Designing a nanobody against an Erysipelotrichaceae thioesterase family protein

A methionine at the very start of the target chain marks this site, lying against the nanobody's framework and the bases of its binding loops. The target is a thioesterase family protein from Erysipelotrichaceae, possibly a single domain of it. Every structure here is a computed model of target and binder, and every binding outcome is a prediction drawn from such models.

Target sequence: MELYSVIYRTVEAENLAMVMKSGDLPVLATPQMIAWMEEASCKIAQTKEGYNTVGISMNVSHDAPSPLHARIRIVSHLLEVQGKIYTFEVSAYCGDTCIGKGVHKRAAVNRERFMAKLN

Starting nanobody: QVQLVESGGGLVQAGGSLTLSCVASGRTSDIYAMGWFRQAPGKEREFVAAILWKSGNTNYADSVKGRFTISRDDAKNTVYLQMNSLKPEETAVYYCAAKAYDSSSDYNDIDEYWGQGTQVTVSS

This is the structural model for those sequences.
Amino acid sequence: MELYSVIYRTVEAENLAMVMKSGDLPVLATPQMIAWMEEASCKIAQTKEGYNTVGISMNVSHDAPSPLHARIRIVSHLLEVQGKIYTFEVSAYCGDTCIGKGVHKRAAVNRERFMAKLN
Amino acid sequence: QVQLVESGGGLVQAGGSLTLSCVASGRTSDIYAMGWFRQAPGKEREFVAAILWKSGNTNYADSVKGRFTISRDDAKNTVYLQMNSLKPEETAVYYCAAKAYDSSSDYNDIDEYWGQGTQVTVSS
Repeated sequence: MELYSVIYRTVEAENLAMVMKSGDLPVLATPQMIAWMEEASCKIAQTKEGYNTVGISMNVSHDAPSPLHARIRIVSHLLEVQGKIYTFEVSAYCGDTCIGKGVHKRAAVNRERFMAKLN
Repeated sequence: QVQLVESGGGLVQAGGSLTLSCVASGRTSDIYAMGWFRQAPGKEREFVAAILWKSGNTNYADSVKGRFTISRDDAKNTVYLQMNSLKPEETAVYYCAAKAYDSSSDYNDIDEYWGQGTQVTVSS
């Protein structure tokens, strides 16, 4: 069963490395690409009632730069759910070019217990 | 723990339409996703379409995009496959499948469940 999500984003000024302070150039910020990969993963991270997923790792490469106004396609495949751990294969594209890829992991947590521990 | 029963298979002429249904029973509150696979004689079983049960997010094999539509009815625990513009090479046994959590405690692995299959025959 193929379980995946696709989202589309355009690189805007607020997404540039120089603006996000993640670099000095006017190109898509690596952390912004990562945030979009996490967003795509969340769309297929279904949980039991009363649970949410939280990100626990993101191991990706950013393999090509993208300029302002580039159109980015982000894909997340759900590879495995083992216990509380969701494993995703994440990738991003500009046209036919893969600009980044890797593995993202999320953990299912009980919403009330998780938030209670922060207080 | 989940039982799946397909219906709606049959004989149809090329270019025709058919709707398959699959009813889930048993421990249906733990369903993560449902979907359809097909197996033509002498070929491997192949993915057709899937739907995530809570969100309704859908996925399709490239060969059926734009012609097939998967949908669900939560109240009836039923998934549907609307097949339009059918081709003779789509003659196969169509299987309903479900992925569901294997326990009512915190979390366990996801198990797969399969129906018995329903024959679809597309004549030229």

Numbering is sequential along each chain and follows no antibody scheme. Each candidate carries one binder substitution and is compared with the template, the best design so far.

1. Y32F removes a hydroxyl from CDR1, where the tyrosine packs against target L3, Q46 and L78 and hydrogen-bonds to the backbone of I44 and Q46. The predicted verdict is an improved binder, and it becomes the template. F32 keeps the packing and its own backbone bond to Q46, while binder N59 gains contact with L3 and binder D106 with Y51. This partly hydrophobic patch seems to suit a plain ring.

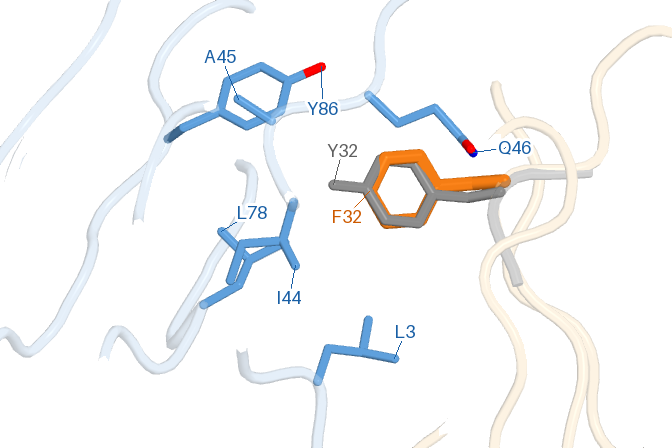
Y32F beside target L3, I44, Q46 and L78, with the old side chain gray, the new one orange and target residues blue. The close-ups each come from a single predicted structure, whose polar contacts are dashed; some don't hold up in repeat predictions, and the text doesn't count them.

2. D106I replaces a CDR3 aspartate whose backbone hydrogen-bonds to target Y51. With D106I in place, predicted binding falls sharply, and the template stands. The model finds no reliable docking arrangement. A branched hydrophobic residue may distort the loop or sit poorly near the target's basic residues.

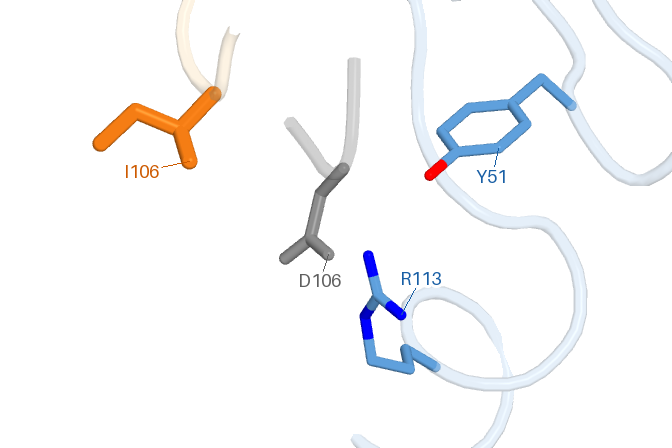
D106I laid onto the template's pose, near target Y51 and R113.

3. N57F alters a CDR2 asparagine that hydrogen-bonds to the backbone of target Y4. The computed effect is detrimental, so N57 stays. The phenylalanine lies against target K43 and I44 instead, and CDR3 trades a bond to Y51 for bonds to K48. The new packing apparently cannot repay the lost bond to the strand.

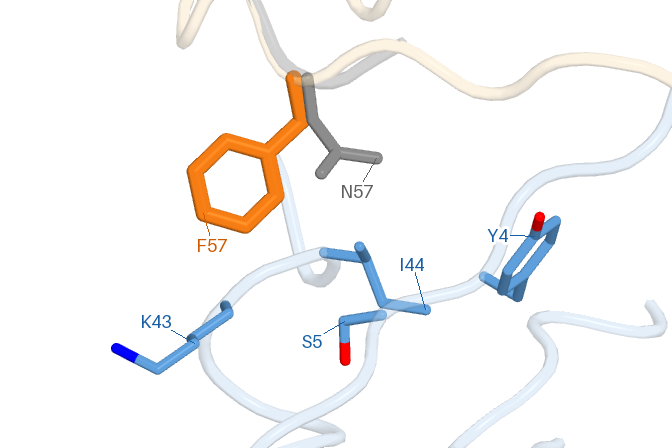
N57F among target Y4, S5, K43 and I44.

4. N59P changes another CDR2 asparagine, which rests on target L3 and Y4 and also bonds to the Y4 backbone. The prediction is a severely impaired binder, which is set aside. No trustworthy pose emerges. Proline cannot donate a hydrogen bond and restricts the backbone, and either property could disrupt this contact.

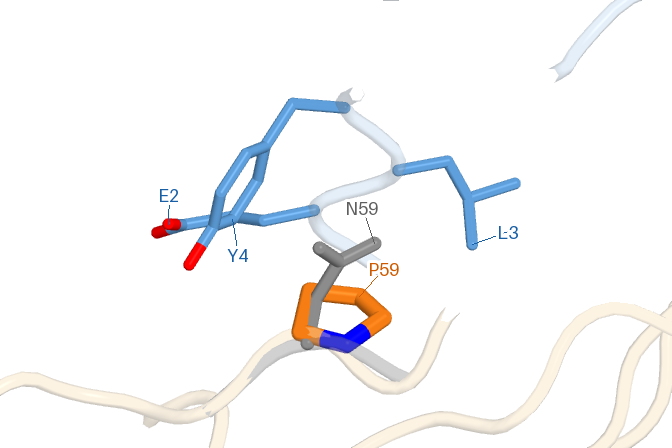
N59P laid onto the template's pose, beside target E2, L3 and Y4.

5. N108H replaces a CDR3 asparagine that only grazes target K48 and G83. Modelled binding rises, and this candidate becomes the template. H108 packs against target T47, K48, Y51, Y86 and A108, bonds to the K48 backbone, and pairs its own backbone with that of G83. Nearby, binder S103 gains a bond to K48 and D106 settles against Y51. A flat, polar ring probably fills a recess that asparagine leaves empty.

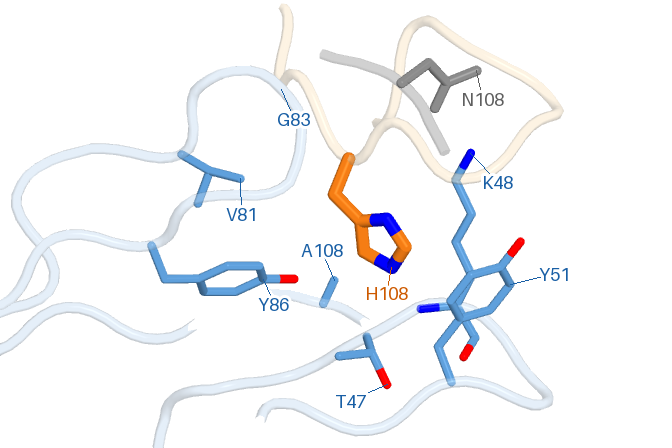
N108H among target T47, K48, Y51, G83, Y86 and A108.

6. D109L changes the next CDR3 residue, which hydrogen-bonds to the backbone of target G83. The substitution is predicted to be detrimental and is dropped. Leucine hardly reaches G83, binder S103 loses its bond to K48, and binder D106 loses the packing and salt bridge it makes with K84 in the template. The aspartate may help position the whole loop.

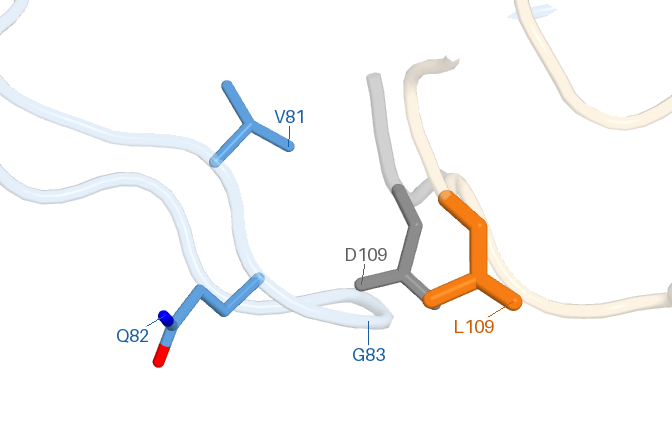
D109L beside target V81, Q82 and G83.

7. K54T shortens a CDR2 lysine that packs on and bonds to target Q46, bonds to the T47 backbone and forms a salt bridge with E49. The computed verdict is a greatly impaired binder, so K54 remains. The model cannot place this candidate with confidence. Threonine lacks both the reach and the charge that these contacts probably require.

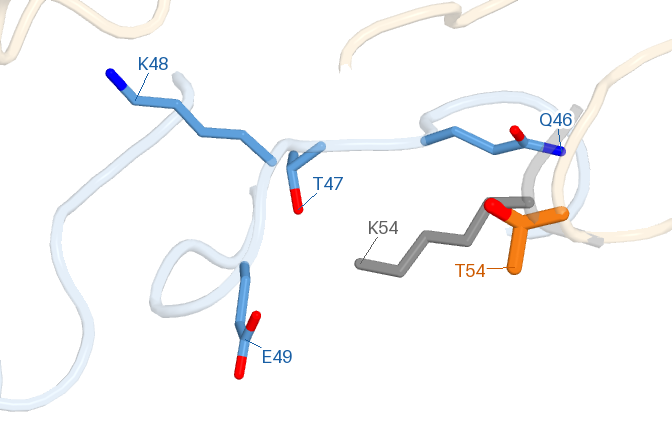
K54T near target Q46, T47, K48 and E49.

8. H108D puts an aspartate in place of the histidine nestled among target T47, K48, Y51, Y86 and A108. With this substitution, expected binding falls, and the template is unchanged. D108 merely brushes G83. Binder Y107 takes up packing on K48 and Y51, while D106 loses its packing on Y51 and K84. Like asparagine, aspartate seems too small for the recess.

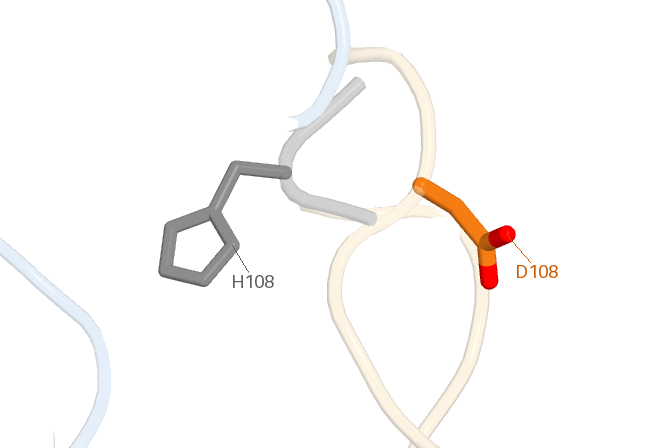
H108D with the earlier binder laid onto the new pose, and no target residue close enough to be drawn.

9. I110L exchanges isomers at a CDR3 position that packs against target V81. The predicted effect is beneficial, and the candidate becomes the template. L110 touches the same valine, so the contacts do not explain the gain. Leucine's different branching may simply fit more comfortably.

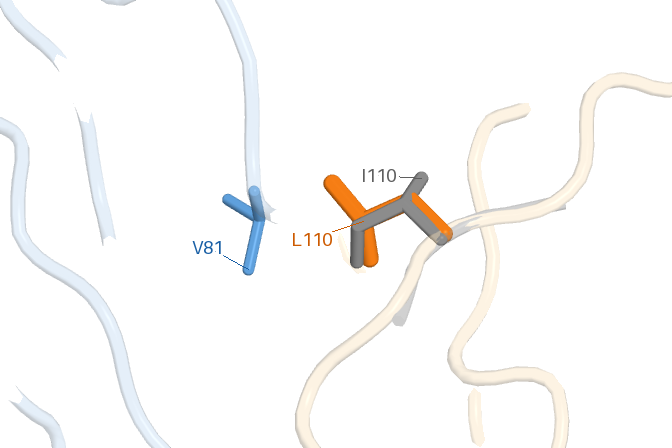
I110L against target V81.

10. Y101I replaces a CDR3 tyrosine lying against target K48. The model predicts an impaired binder, and Y101 is kept. Isoleucine touches both T47 and K48, and binder D30 also reaches K48, but binder L52 loses contact with L3. A broad ring may cover the lysine's hydrocarbon stem better than a branched chain does.

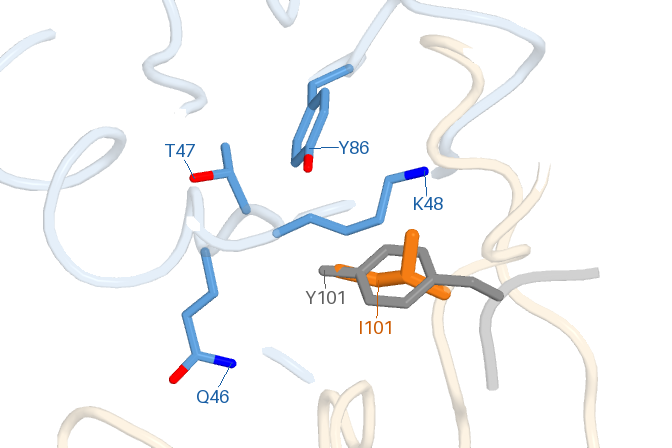
Y101I near target Q46, T47, K48 and Y86.

11. Y107Q changes a CDR3 tyrosine that packs on target G83 and K84 and bonds through its backbone to K48. Predicted binding stays about level, and the template stands. Glutamine preserves the backbone bond and the G83 contact but loses K84, which suggests that the ring contributes little.

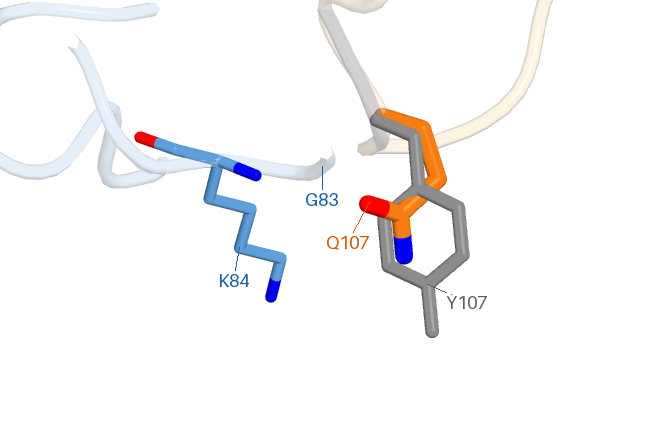
Y107Q beside target G83 and K84.

12. S104F enlarges a CDR3 serine that scarcely meets target K48. The computed effect is essentially inconsequential, so the serine stays. Phenylalanine makes no closer contact, probably because this position faces mostly toward solvent.

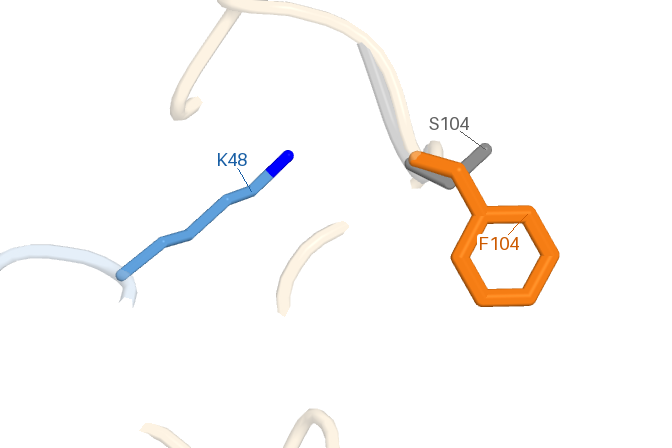
S104F near target K48.

13. Y101N returns to the tyrosine on target K48, this time with a small amide. The predicted verdict is a severely impaired binder, which is not carried forward. N101 still touches K48, so the contacts alone do not account for the drop. The order of tyrosine, then isoleucine, then asparagine suggests that both size and nonpolar surface matter here.

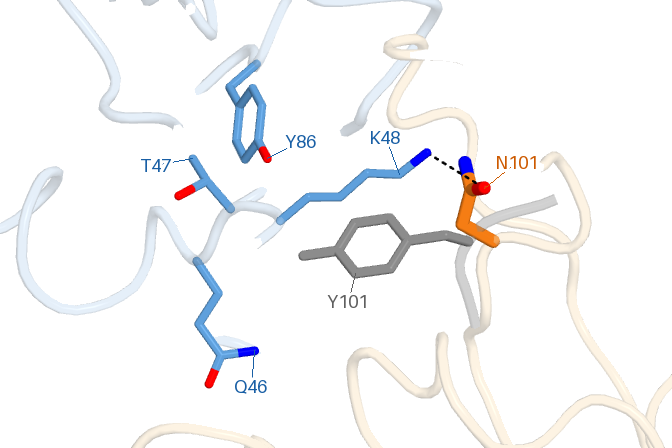
N101 replacing Y101 near target Q46, T47, K48 and Y86.

14. H108L puts a purely hydrophobic side chain in place of the histidine that packs in the recess and bonds to target K48 and G83. Modelled binding falls steeply, and H108 is retained. Leucine keeps only the packing on K48, and binder D106 loses its packing on Y51 and K84 along with the K84 salt bridge. The recess appears to need ring shape and hydrogen bonding together, which asparagine, aspartate and leucine cannot supply.

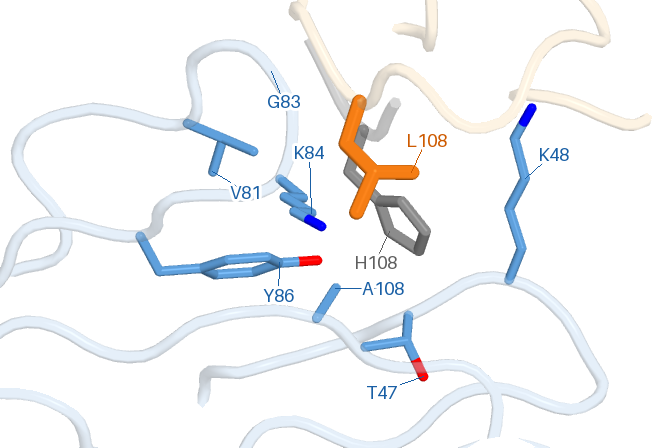
H108L near target T47, K48, G83, K84, Y86 and A108.

15. L52N makes a CDR2 position polar where leucine packs against target L3, I44 and Q46. The prediction is a detrimental substitution, and the template stands. Asparagine only skims those residues, and binder S55 loses its bond to Q46. New contacts from binder N57, N59 and Y101 apparently fail to replace the hydrophobic packing.

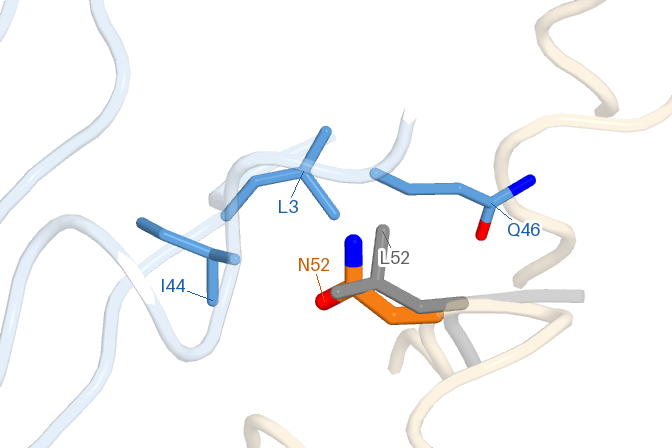
L52N beside target L3, I44 and Q46.

The best design carries Y32F, N108H and I110L. It is predicted to bind far better than the starting nanobody, and its interface is modelled with confidence.

Final nanobody: QVQLVESGGGLVQAGGSLTLSCVASGRTSDIFAMGWFRQAPGKEREFVAAILWKSGNTNYADSVKGRFTISRDDAKNTVYLQMNSLKPEETAVYYCAAKAYDSSSDYHDLDEYWGQGTQVTVSS

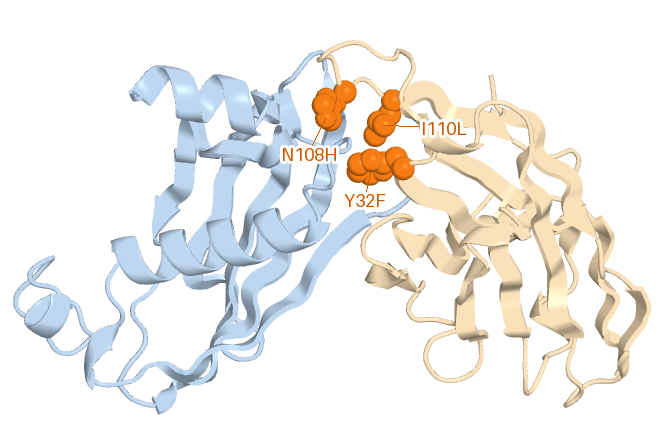
The final complex, with the target pale blue, the binder pale orange and the side chains that differ from the start as orange spheres.

Against this target, the predictions favor hydrophobic packing bordered by hydrogen bonds to the target's backbone. On the binder, that means phenylalanine at 32 and leucine at 52 around target L3 and Q46, and leucine at 110 on V81. Histidine is preferred at 108, in the recess by target K48, Y51 and Y86, and tyrosine at 101 against K48. Binder F37, F47, A50 and K99 surround target M1, although their importance is untested.

The favored polar residues are binder N57 and N59 along the backbone of target Y4, K54 reaching Q46 and T47, D109 at G83, and D106, which forms salt bridges with K84 and R113 in the final model. The predictions argue against putting hydrophobic residues at 57, 106 or 109, proline at 59 or a small polar residue at 52 or 54, and against removing the rings at 101 and 108. Positions 104 and 107 each tolerate the one substitution tried, with no predicted gain.